Biochemist: The target is a DapH/DapD/GlmU-related protein from Bacteria.
Target sequence: LQASPVIIEDGCFRGSRSIVVEGVIVEKEAVLGANVVLTQSTKIIDVSGDTPVEMKGRVPARSVVIPGSYTKKFNAGEYQVSCALII
Starting binder, a 90-residue minibinder: MEELEKKLKEEKEEFKKAAEEMEKLLKSNNGSNTYQTSGGREFAAEFISDFDSAVAAAVQSGQSPEEILKTGKDMAEIIREAVERRRARS
Structures and outcomes alike are computed here, and none has been measured. Round 1 makes three mutations in the starting design, which is our first reference: Gln36Tyr in a loop, Ile78Val in helix 3 and Arg89Leu in the C-terminal loop. How does the set fare?

Structural biologist: Predicted affinity stays about level, so the reference is unchanged. The binder's Gln36 forms a backbone-to-backbone hydrogen bond with the target's Ser69; Tyr36 loses it and only comes near Pro67, Gly68 and Ser69. Val78 still packs on the target's Val31 and Arg62 but no longer reaches Glu29. Arg89 pairs with the target's Asp50 and lies on Gly49, while Leu89 keeps only the Gly49 contact. Perhaps the surviving nonpolar contacts offset the lost polar ones.

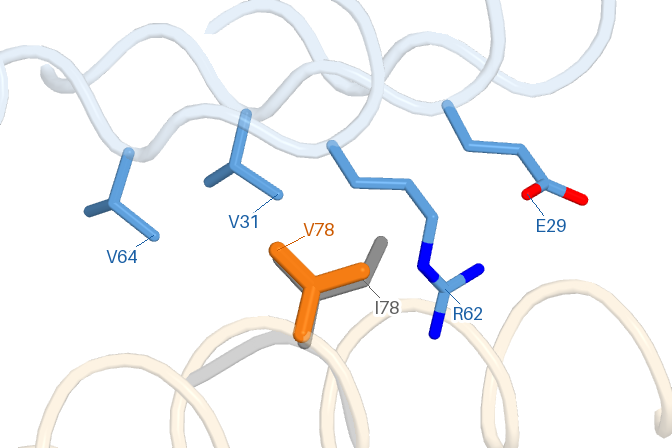
Close-up of Ile78Val, old side chain gray and new one orange, with the target's Glu29, Val31, Arg62 and Val64 in blue. Throughout, dashed lines are the polar contacts of just the one model drawn; the description keeps to bonds found in a majority of the models.

Biochemist: Round 2 goes back to the reference and combines Ala54Pro in helix 2 with Glu81Asp in helix 3. What is the outcome?

Structural biologist: The pair comes out behind in the prediction and is dropped. In the reference, Ala54 packs on the target's Phe13 and Glu81 forms a salt bridge with the target's Arg62. The variant's binding pose is too uncertain to say what replaces them. Asp81 keeps the negative charge, so proline, which fits poorly inside a helix, is the likelier problem, though the pair was not separated.

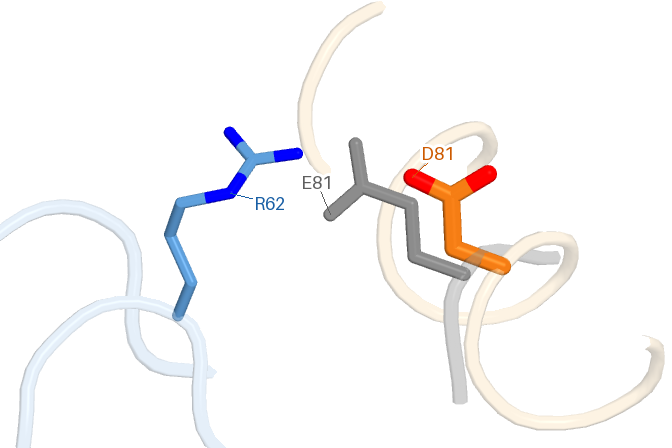
Close-up of Glu81Asp, with the target's Arg62.

Biochemist: In round 3, Ala54Pro appears again, now with Arg86Met near the end of helix 3. Better or worse?

Structural biologist: Worse: the variant is predicted to bind more weakly, and the reference stands. Arg86's side chain hydrogen-bonds to the backbone of the target's Val47. Methionine cannot make that kind of bond, which may add to the proline's cost. The model gives no reliable placement for the variant, so the two effects cannot be divided.

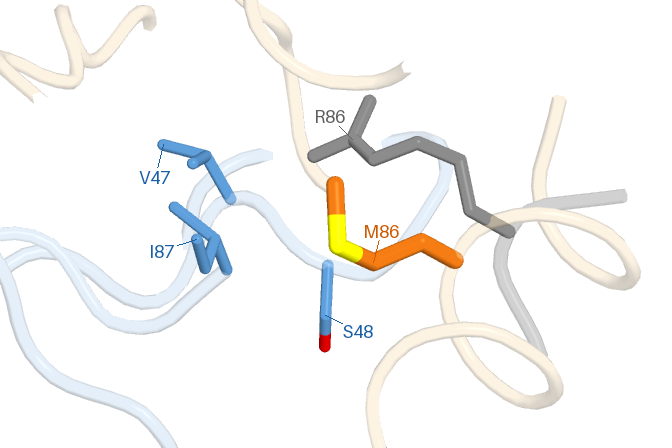
Close-up of Arg86Met, the variant laid onto the earlier design's pose, with the target's Val47, Ser48 and Ile87.

Biochemist: Round 4 puts a different residue at the same helix 2 position, Ala54Ile, and adds Glu81Trp in helix 3. How does it score?

Structural biologist: It is level with the reference, which is kept. Ile54 still packs on the target's Phe13, as Ala54 did. Trp81 gives up the salt bridge but lies against the same target residue, Arg62. Around them, the binder's Asp74 and Ile78 gain contact with Phe13, while Asp50 loses it and Ile78 lets go of Arg62. The likely reading is an even exchange, with an aromatic ring standing in for a charge beside Arg62.

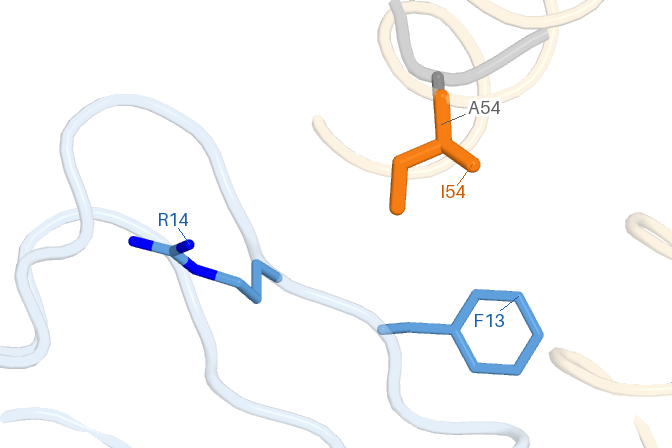
Close-up of Ala54Ile, with the target's Phe13 and Arg14.

Biochemist: Round 5 spreads over all three helices: Leu26Asn in helix 1, Phe47Tyr in helix 2 and Ile79Val in helix 3. Does the reference change?

Structural biologist: No, this triple is expected to reduce affinity. In the reference, Leu26 packs on the target's Ile87, Phe47 on Val31, Gly33, Val64 and Ile66, and Ile79 on Val64. These are largely greasy surroundings, so the polar groups of asparagine and tyrosine plausibly sit badly there. The variant's own contacts are not predicted with confidence, and no single mutation can be blamed.

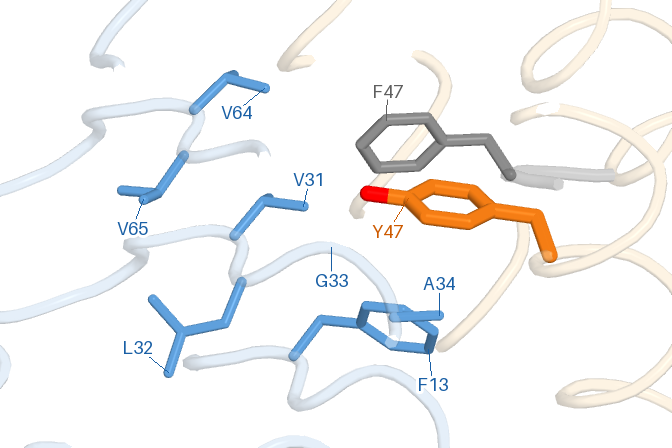
Close-up of Phe47Tyr, with the target's Phe13, Val31, Leu32, Gly33, Ala34, Val64 and Val65.

Biochemist: Round 6 has Thr37Ala in the loop, plus Glu77Leu and Glu81Asp in helix 3. What now?

Structural biologist: No real change in predicted affinity, and the reference remains. Thr37 packs on the target's Ile66; Ala37 merely skims that area. Glu77 loses its salt bridge with the target's Arg62, and Leu77 finds no lasting partner. Asp81, however, still pairs with Arg62, which may be why losing one of the two acidic partners costs so little. Nearby, the binder's Tyr35 gains a hydrogen bond to the target's Glu54, and Ser38's side chain gains one to the backbone of Gly68.

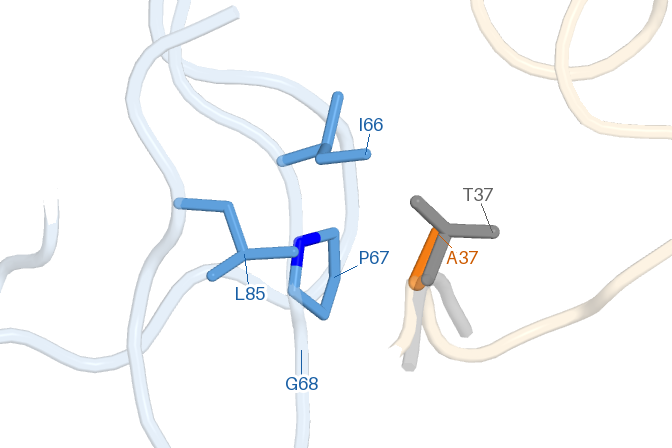
Close-up of Thr37Ala, with the target's Ile66, Pro67, Gly68 and Leu85.

Biochemist: Round 7 pairs Met22Leu in helix 1 with Ile78Tyr in helix 3. Which way does it go?

Structural biologist: Down: it is inferior by the score, and both mutations are discarded. Met22 packs on the target's Ile87, and Ile78 on Glu29, Val31 and Arg62. Leucine is a mild substitute for methionine, so the bulkier, more polar tyrosine is the likelier source of trouble. That stays a guess, since the pose is unclear and the two were changed together.

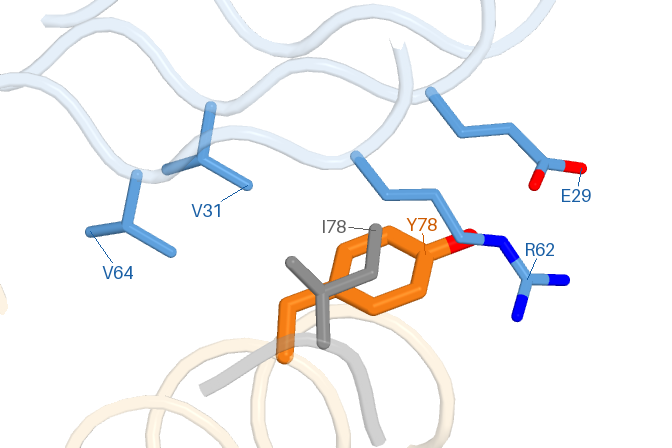
Close-up of Ile78Tyr, with the target's Glu29, Val31, Arg62 and Val64.

Biochemist: Round 8 makes Ala44Arg and Phe47Met in helix 2 and Glu81Ala in helix 3. Does it help?

Structural biologist: The variant comes out behind in the prediction, so the reference holds. Ala44 has no steady partner on the target. Phe47 covers Val31, Gly33, Val64 and Ile66, and Glu81 pairs with Arg62. Alanine removes that last charge, a plausible loss, but without a trustworthy pose the result cannot be assigned to any one of the three.

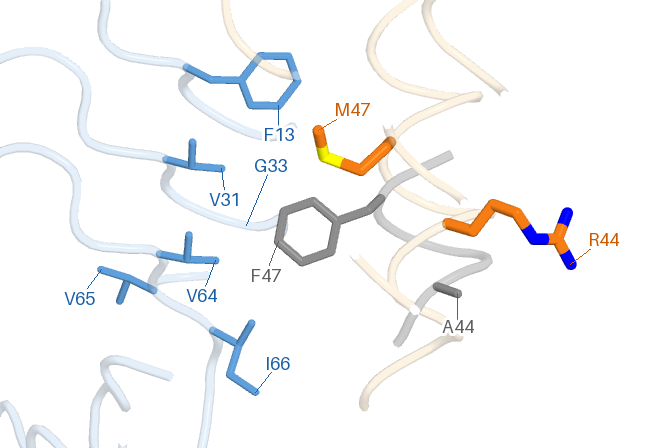
Close-up of Phe47Met and Ala44Arg, with the target's Phe13, Val31, Gly33, Val64, Val65 and Ile66.

Biochemist: Round 9 takes Ala54Val in helix 2, Glu81Tyr in helix 3 and Arg89Leu in the C-terminal loop. And the result?

Structural biologist: About equal to the reference by the score, so nothing is carried forward. Val54 keeps the contact with the target's Phe13. Tyr81 loses the Arg62 salt bridge without a steady replacement. Leu89 gives up its charge pairing with the target's Asp50 yet still packs on Gly49 and Asp50. Elsewhere the binder's Glu46 reaches Ala34 and Arg85 reaches Ser48, and these small gains may balance the lost charge pairs.

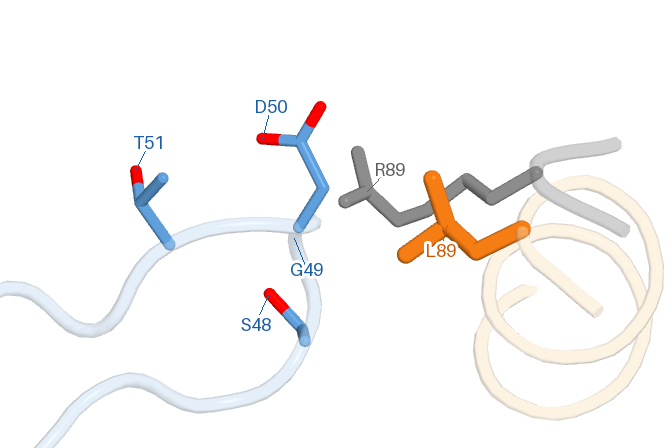
Close-up of Arg89Leu, with the target's Ser48, Gly49, Asp50 and Thr51.

Biochemist: Round 10 is Phe47Pro in helix 2 with Arg89Lys in the C-terminal loop. What does the model say?

Structural biologist: It is predicted to bind more weakly, and the reference is retained. Lys89 keeps the positive charge that Arg89 offers the target's Asp50. Pro47 replaces a large aromatic side chain in the middle of a helix, where proline is a poor fit, so it is the stronger suspect. The new contacts are too uncertain to confirm this.

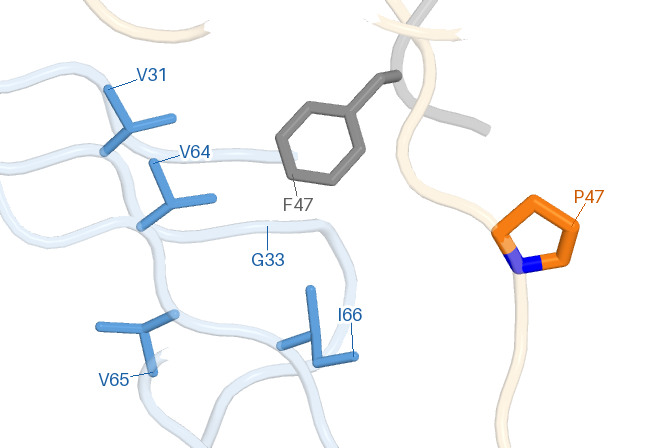
Close-up of Phe47Pro, the variant laid onto the earlier design's pose, with the target's Val31, Gly33, Val64, Val65 and Ile66.

Biochemist: Round 11 has Thr34Lys in the loop and Asp74Thr in helix 3. Where does that land?

Structural biologist: Ahead: predicted affinity rises, and both mutations enter the new reference. Asp74 sits close to the target's Glu29, two negative charges side by side. Thr74 packs on Glu29 instead, so relief of repulsion is a reasonable explanation. Lys34, like Thr34, only comes near Ser69, Tyr70 and Thr71, though its share cannot be ruled out. Tyr35 also gains a hydrogen bond to Glu54, Glu46 a contact with Ala34, and Arg89 one with Ser48.

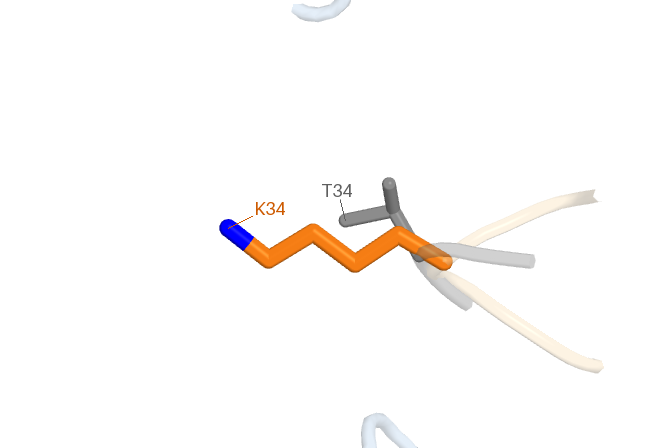
Close-up of Thr34Lys, with no target residue close enough to be drawn.

Biochemist: On that new reference, round 12 makes Ser28Glu in helix 1, Gln36Lys in the loop and Asp50Ile in helix 2. How does the trio compare?

Structural biologist: It is far superior by the score, and all three are carried forward. The binder's Asp50 packs on the target's Phe13 and Gly15 and hydrogen-bonds to Ser16. Ile50 drops those hydrogen bonds and packs on Arg14, Gly15 and Gly33. A nonpolar side chain may simply suit this spot better than a buried charge. Lys36 keeps the backbone bond to Ser69, and Glu28 touches nothing on the target. Phe43 also gains Val64, but Arg89 loses its salt bridge with the target's own Asp50. The large gain belongs to the trio, not provably to Ile50.

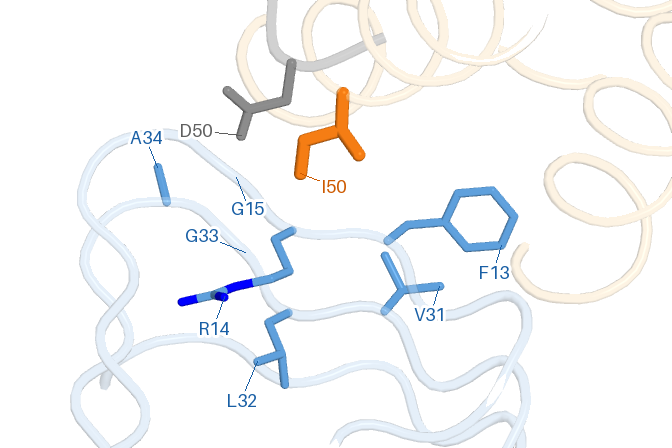
Close-up of Asp50Ile, with the target's Phe13, Arg14, Gly15, Val31, Leu32, Gly33 and Ala34.

Biochemist: Round 13 returns to Phe47Met in helix 2, now with Arg41Asp in the loop. Same fate as in round 8?

Structural biologist: No, this time the variant is predicted to bind more tightly, and both mutations join the reference. The contacts don't explain why. Met47 touches only the target's Val31, having given up Gly33, Val64 and Ile66, and residue 41 has no steady target contact before or after. Ile50 does gain Phe13, while Ser38's side chain loses a hydrogen bond to the backbone of Pro67. Methionine at 47 is therefore tolerated in this setting, but its own effect is unknown.

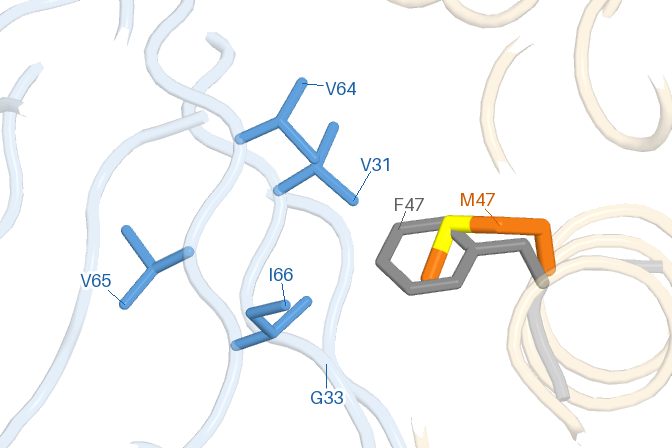
Close-up of Phe47Met, with the target's Val31, Gly33, Val64, Val65 and Ile66.

Biochemist: Round 14 tests Phe43Trp in helix 2 with Ile79Arg in helix 3. What is the verdict?

Structural biologist: Predicted affinity falls sharply, and the reference stays put. Phe43 packs on the target's Val64, Ile66 and Ile87, and Ile79 on Val64. Placing arginine's charge against such a greasy patch is a likely cost. Whether the larger tryptophan also hurts is open, since no dependable pose is available.

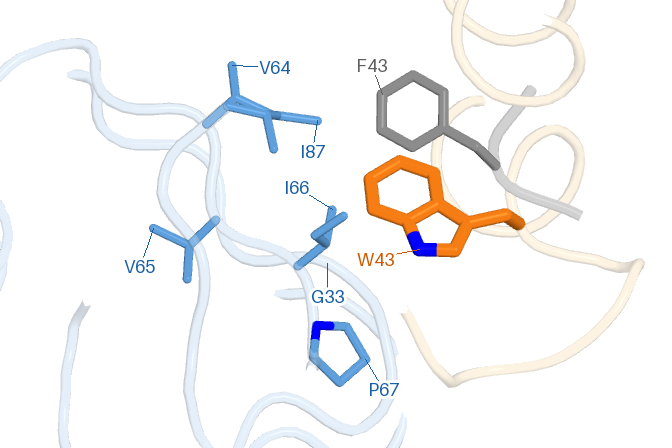
Close-up of Phe43Trp, with the target's Gly33, Val64, Val65, Ile66, Pro67 and Ile87.

Biochemist: Round 15 brings in two tyrosines, Thr37Tyr in the loop and Met75Tyr in helix 3. Do they pay off?

Structural biologist: They are expected to reduce affinity, so neither is kept. Tyr37 holds on to the target's Ile66 but loses Leu85. Tyr75 keeps Phe13 and adds Val31. The costs show up around them: Met47 loses Val31, Thr74 loses Phe13 and Arg85 loses Ser48, against one new hydrogen bond from Arg89 to the backbone of Gly49. The added bulk may be displacing neighbors.

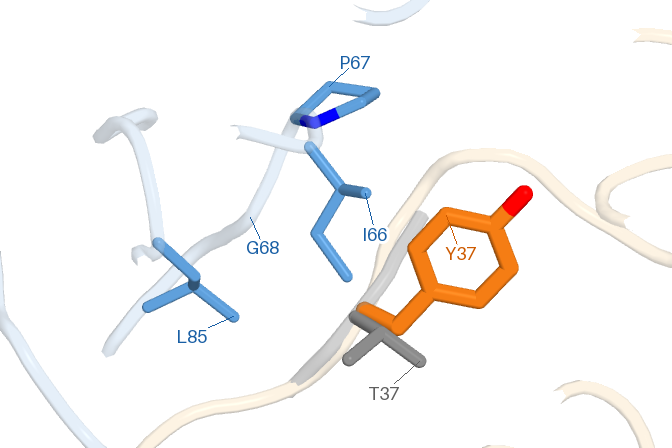
Close-up of Thr37Tyr, with the target's Ile66, Pro67, Gly68 and Leu85.

Biochemist: Round 16 is Ser38Lys in the loop with Ile79Met in helix 3. Any movement?

Structural biologist: Hardly any; the score is about the same and the reference is unchanged. Lys38 keeps the backbone-to-backbone bond with the target's Pro67, spreads onto Gly68 and Ser69, and adds a hydrogen bond to Ser82. Met79 still packs on Val64, one nonpolar side chain for another. Why the extra contacts at 38 earn nothing is not clear from the model.

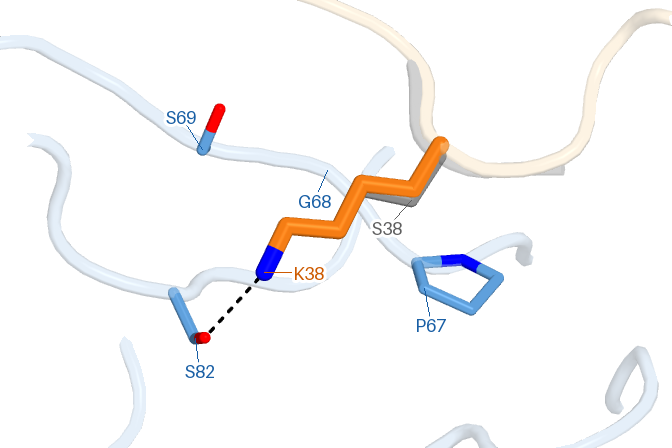
Close-up of Ser38Lys, with the target's Pro67, Gly68, Ser69 and Ser82.

Biochemist: Round 17 combines Glu5Leu in helix 1, Thr37Val in the loop and Glu46Asp in helix 2. Up, down or flat?

Structural biologist: Flat, so the reference carries on. Residue 5 has no steady target contact either way. Val37 keeps Ile66 but loses Leu85. Asp46 stays on the target's Ala34, adds Gly33, and its side chain hydrogen-bonds to Ala34's backbone. The gain at 46 may offset the loss at 37.

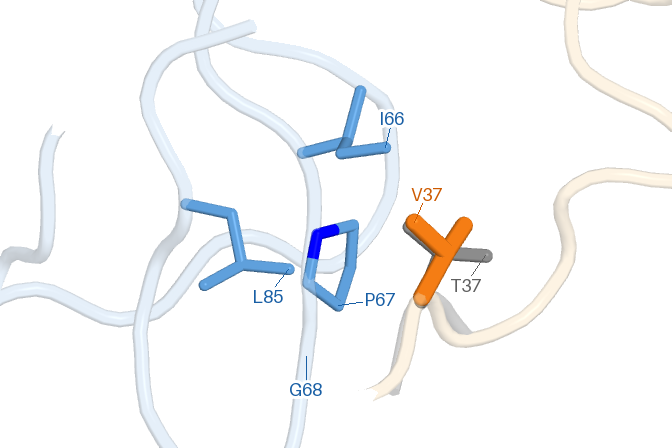
Close-up of Thr37Val, with the target's Ile66, Pro67, Gly68 and Leu85.

Biochemist: Round 18 changes three positions in one loop: Tyr35Arg, Lys36Met and Ser38Glu. How does the loop take it?

Structural biologist: Badly: the variant comes out behind in the prediction and is rejected. Tyr35 packs on the target's Ile45, Val47, Pro52, Tyr70 and Leu85 and hydrogen-bonds to Glu54; Arg35 has no steady contact at all. The backbone bonds of residues 36 and 38 to Ser69 and Pro67 vanish too, as does Thr37's contact with Ile66. Losing the tyrosine's aromatic ring from a mostly nonpolar pocket is a likely factor, though all three changed together.

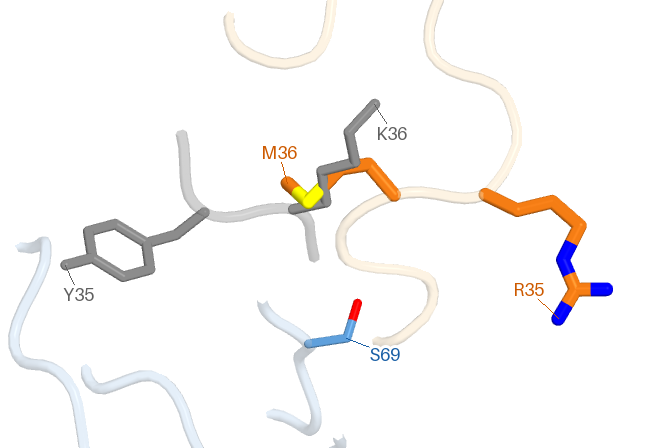
Close-up of Tyr35Arg and Lys36Met, the old binder laid onto the new pose, with the target's Ser69.

Biochemist: Round 19 stays in that loop with Lys36Tyr and Ser38Leu. Does it survive?

Structural biologist: The loop does, but the score is about even, so the reference is not replaced. Tyr36 and Leu38 both preserve the backbone bonds, to Ser69 and Pro67. Leu38 also spreads over Gly68 and Ser69, and Ile78 gains Phe13. With the backbone pairing intact, side chains here may matter less.

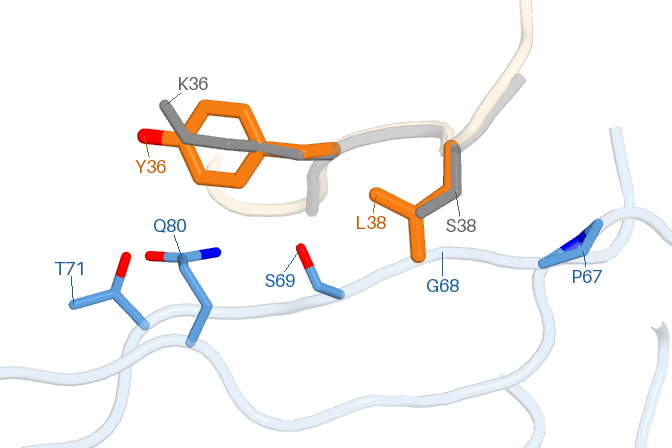
Close-up of Lys36Tyr and Ser38Leu, with the target's Pro67, Gly68, Ser69, Thr71 and Gln80.

Biochemist: So which design ends up on top?

Structural biologist: The one from round 13, predicted to be far better than the start. It carries Thr34Lys and Asp74Thr, then Ser28Glu, Gln36Lys and Asp50Ile, then Arg41Asp and Phe47Met.
Final binder: MEELEKKLKEEKEEFKKAAEEMEKLLKENNGSNKYKTSGGDEFAAEMISIFDSAVAAAVQSGQSPEEILKTGKTMAEIIREAVERRRARS

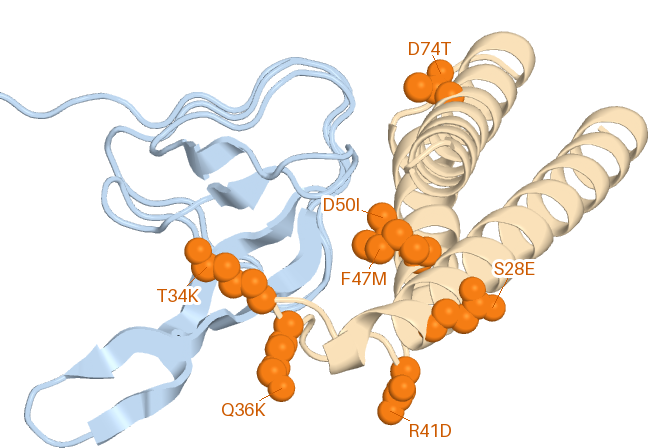
The whole final complex, target pale blue and binder pale orange, with the side chains that differ from the start as orange spheres.

Biochemist: What does this target want from a binder?

Structural biologist: The predictions favor a nonpolar core. Met22, Leu26, Phe43 and Ile79 cover the target's Val64, Ile66 and Ile87; methionine also serves at 79, while the sets that brought in polar or charged residues at 26 or 79 fell behind. Near Phe13, small or branched nonpolar residues work at 54, and both sets with proline there lost. Isoleucine at 50 belongs to the largest gain.

In the loop, keep Tyr35 in its pocket and the backbone pairing of 36 and 38 with Ser69 and Pro67. Several side chains are tolerated at 36 and 38 while that pairing holds. At 37, small residues are enough, and tyrosine was in a losing pair.

Acids at 77 and 81 suit the target's Arg62, but neither salt bridge looks essential. Near Glu29, avoid a negative charge at 74; threonine is favored there, with the caveat that Lys34 arrived alongside it. Position 47 depends on its setting: methionine appears in both a losing and a winning set, while the sets with tyrosine or proline lost.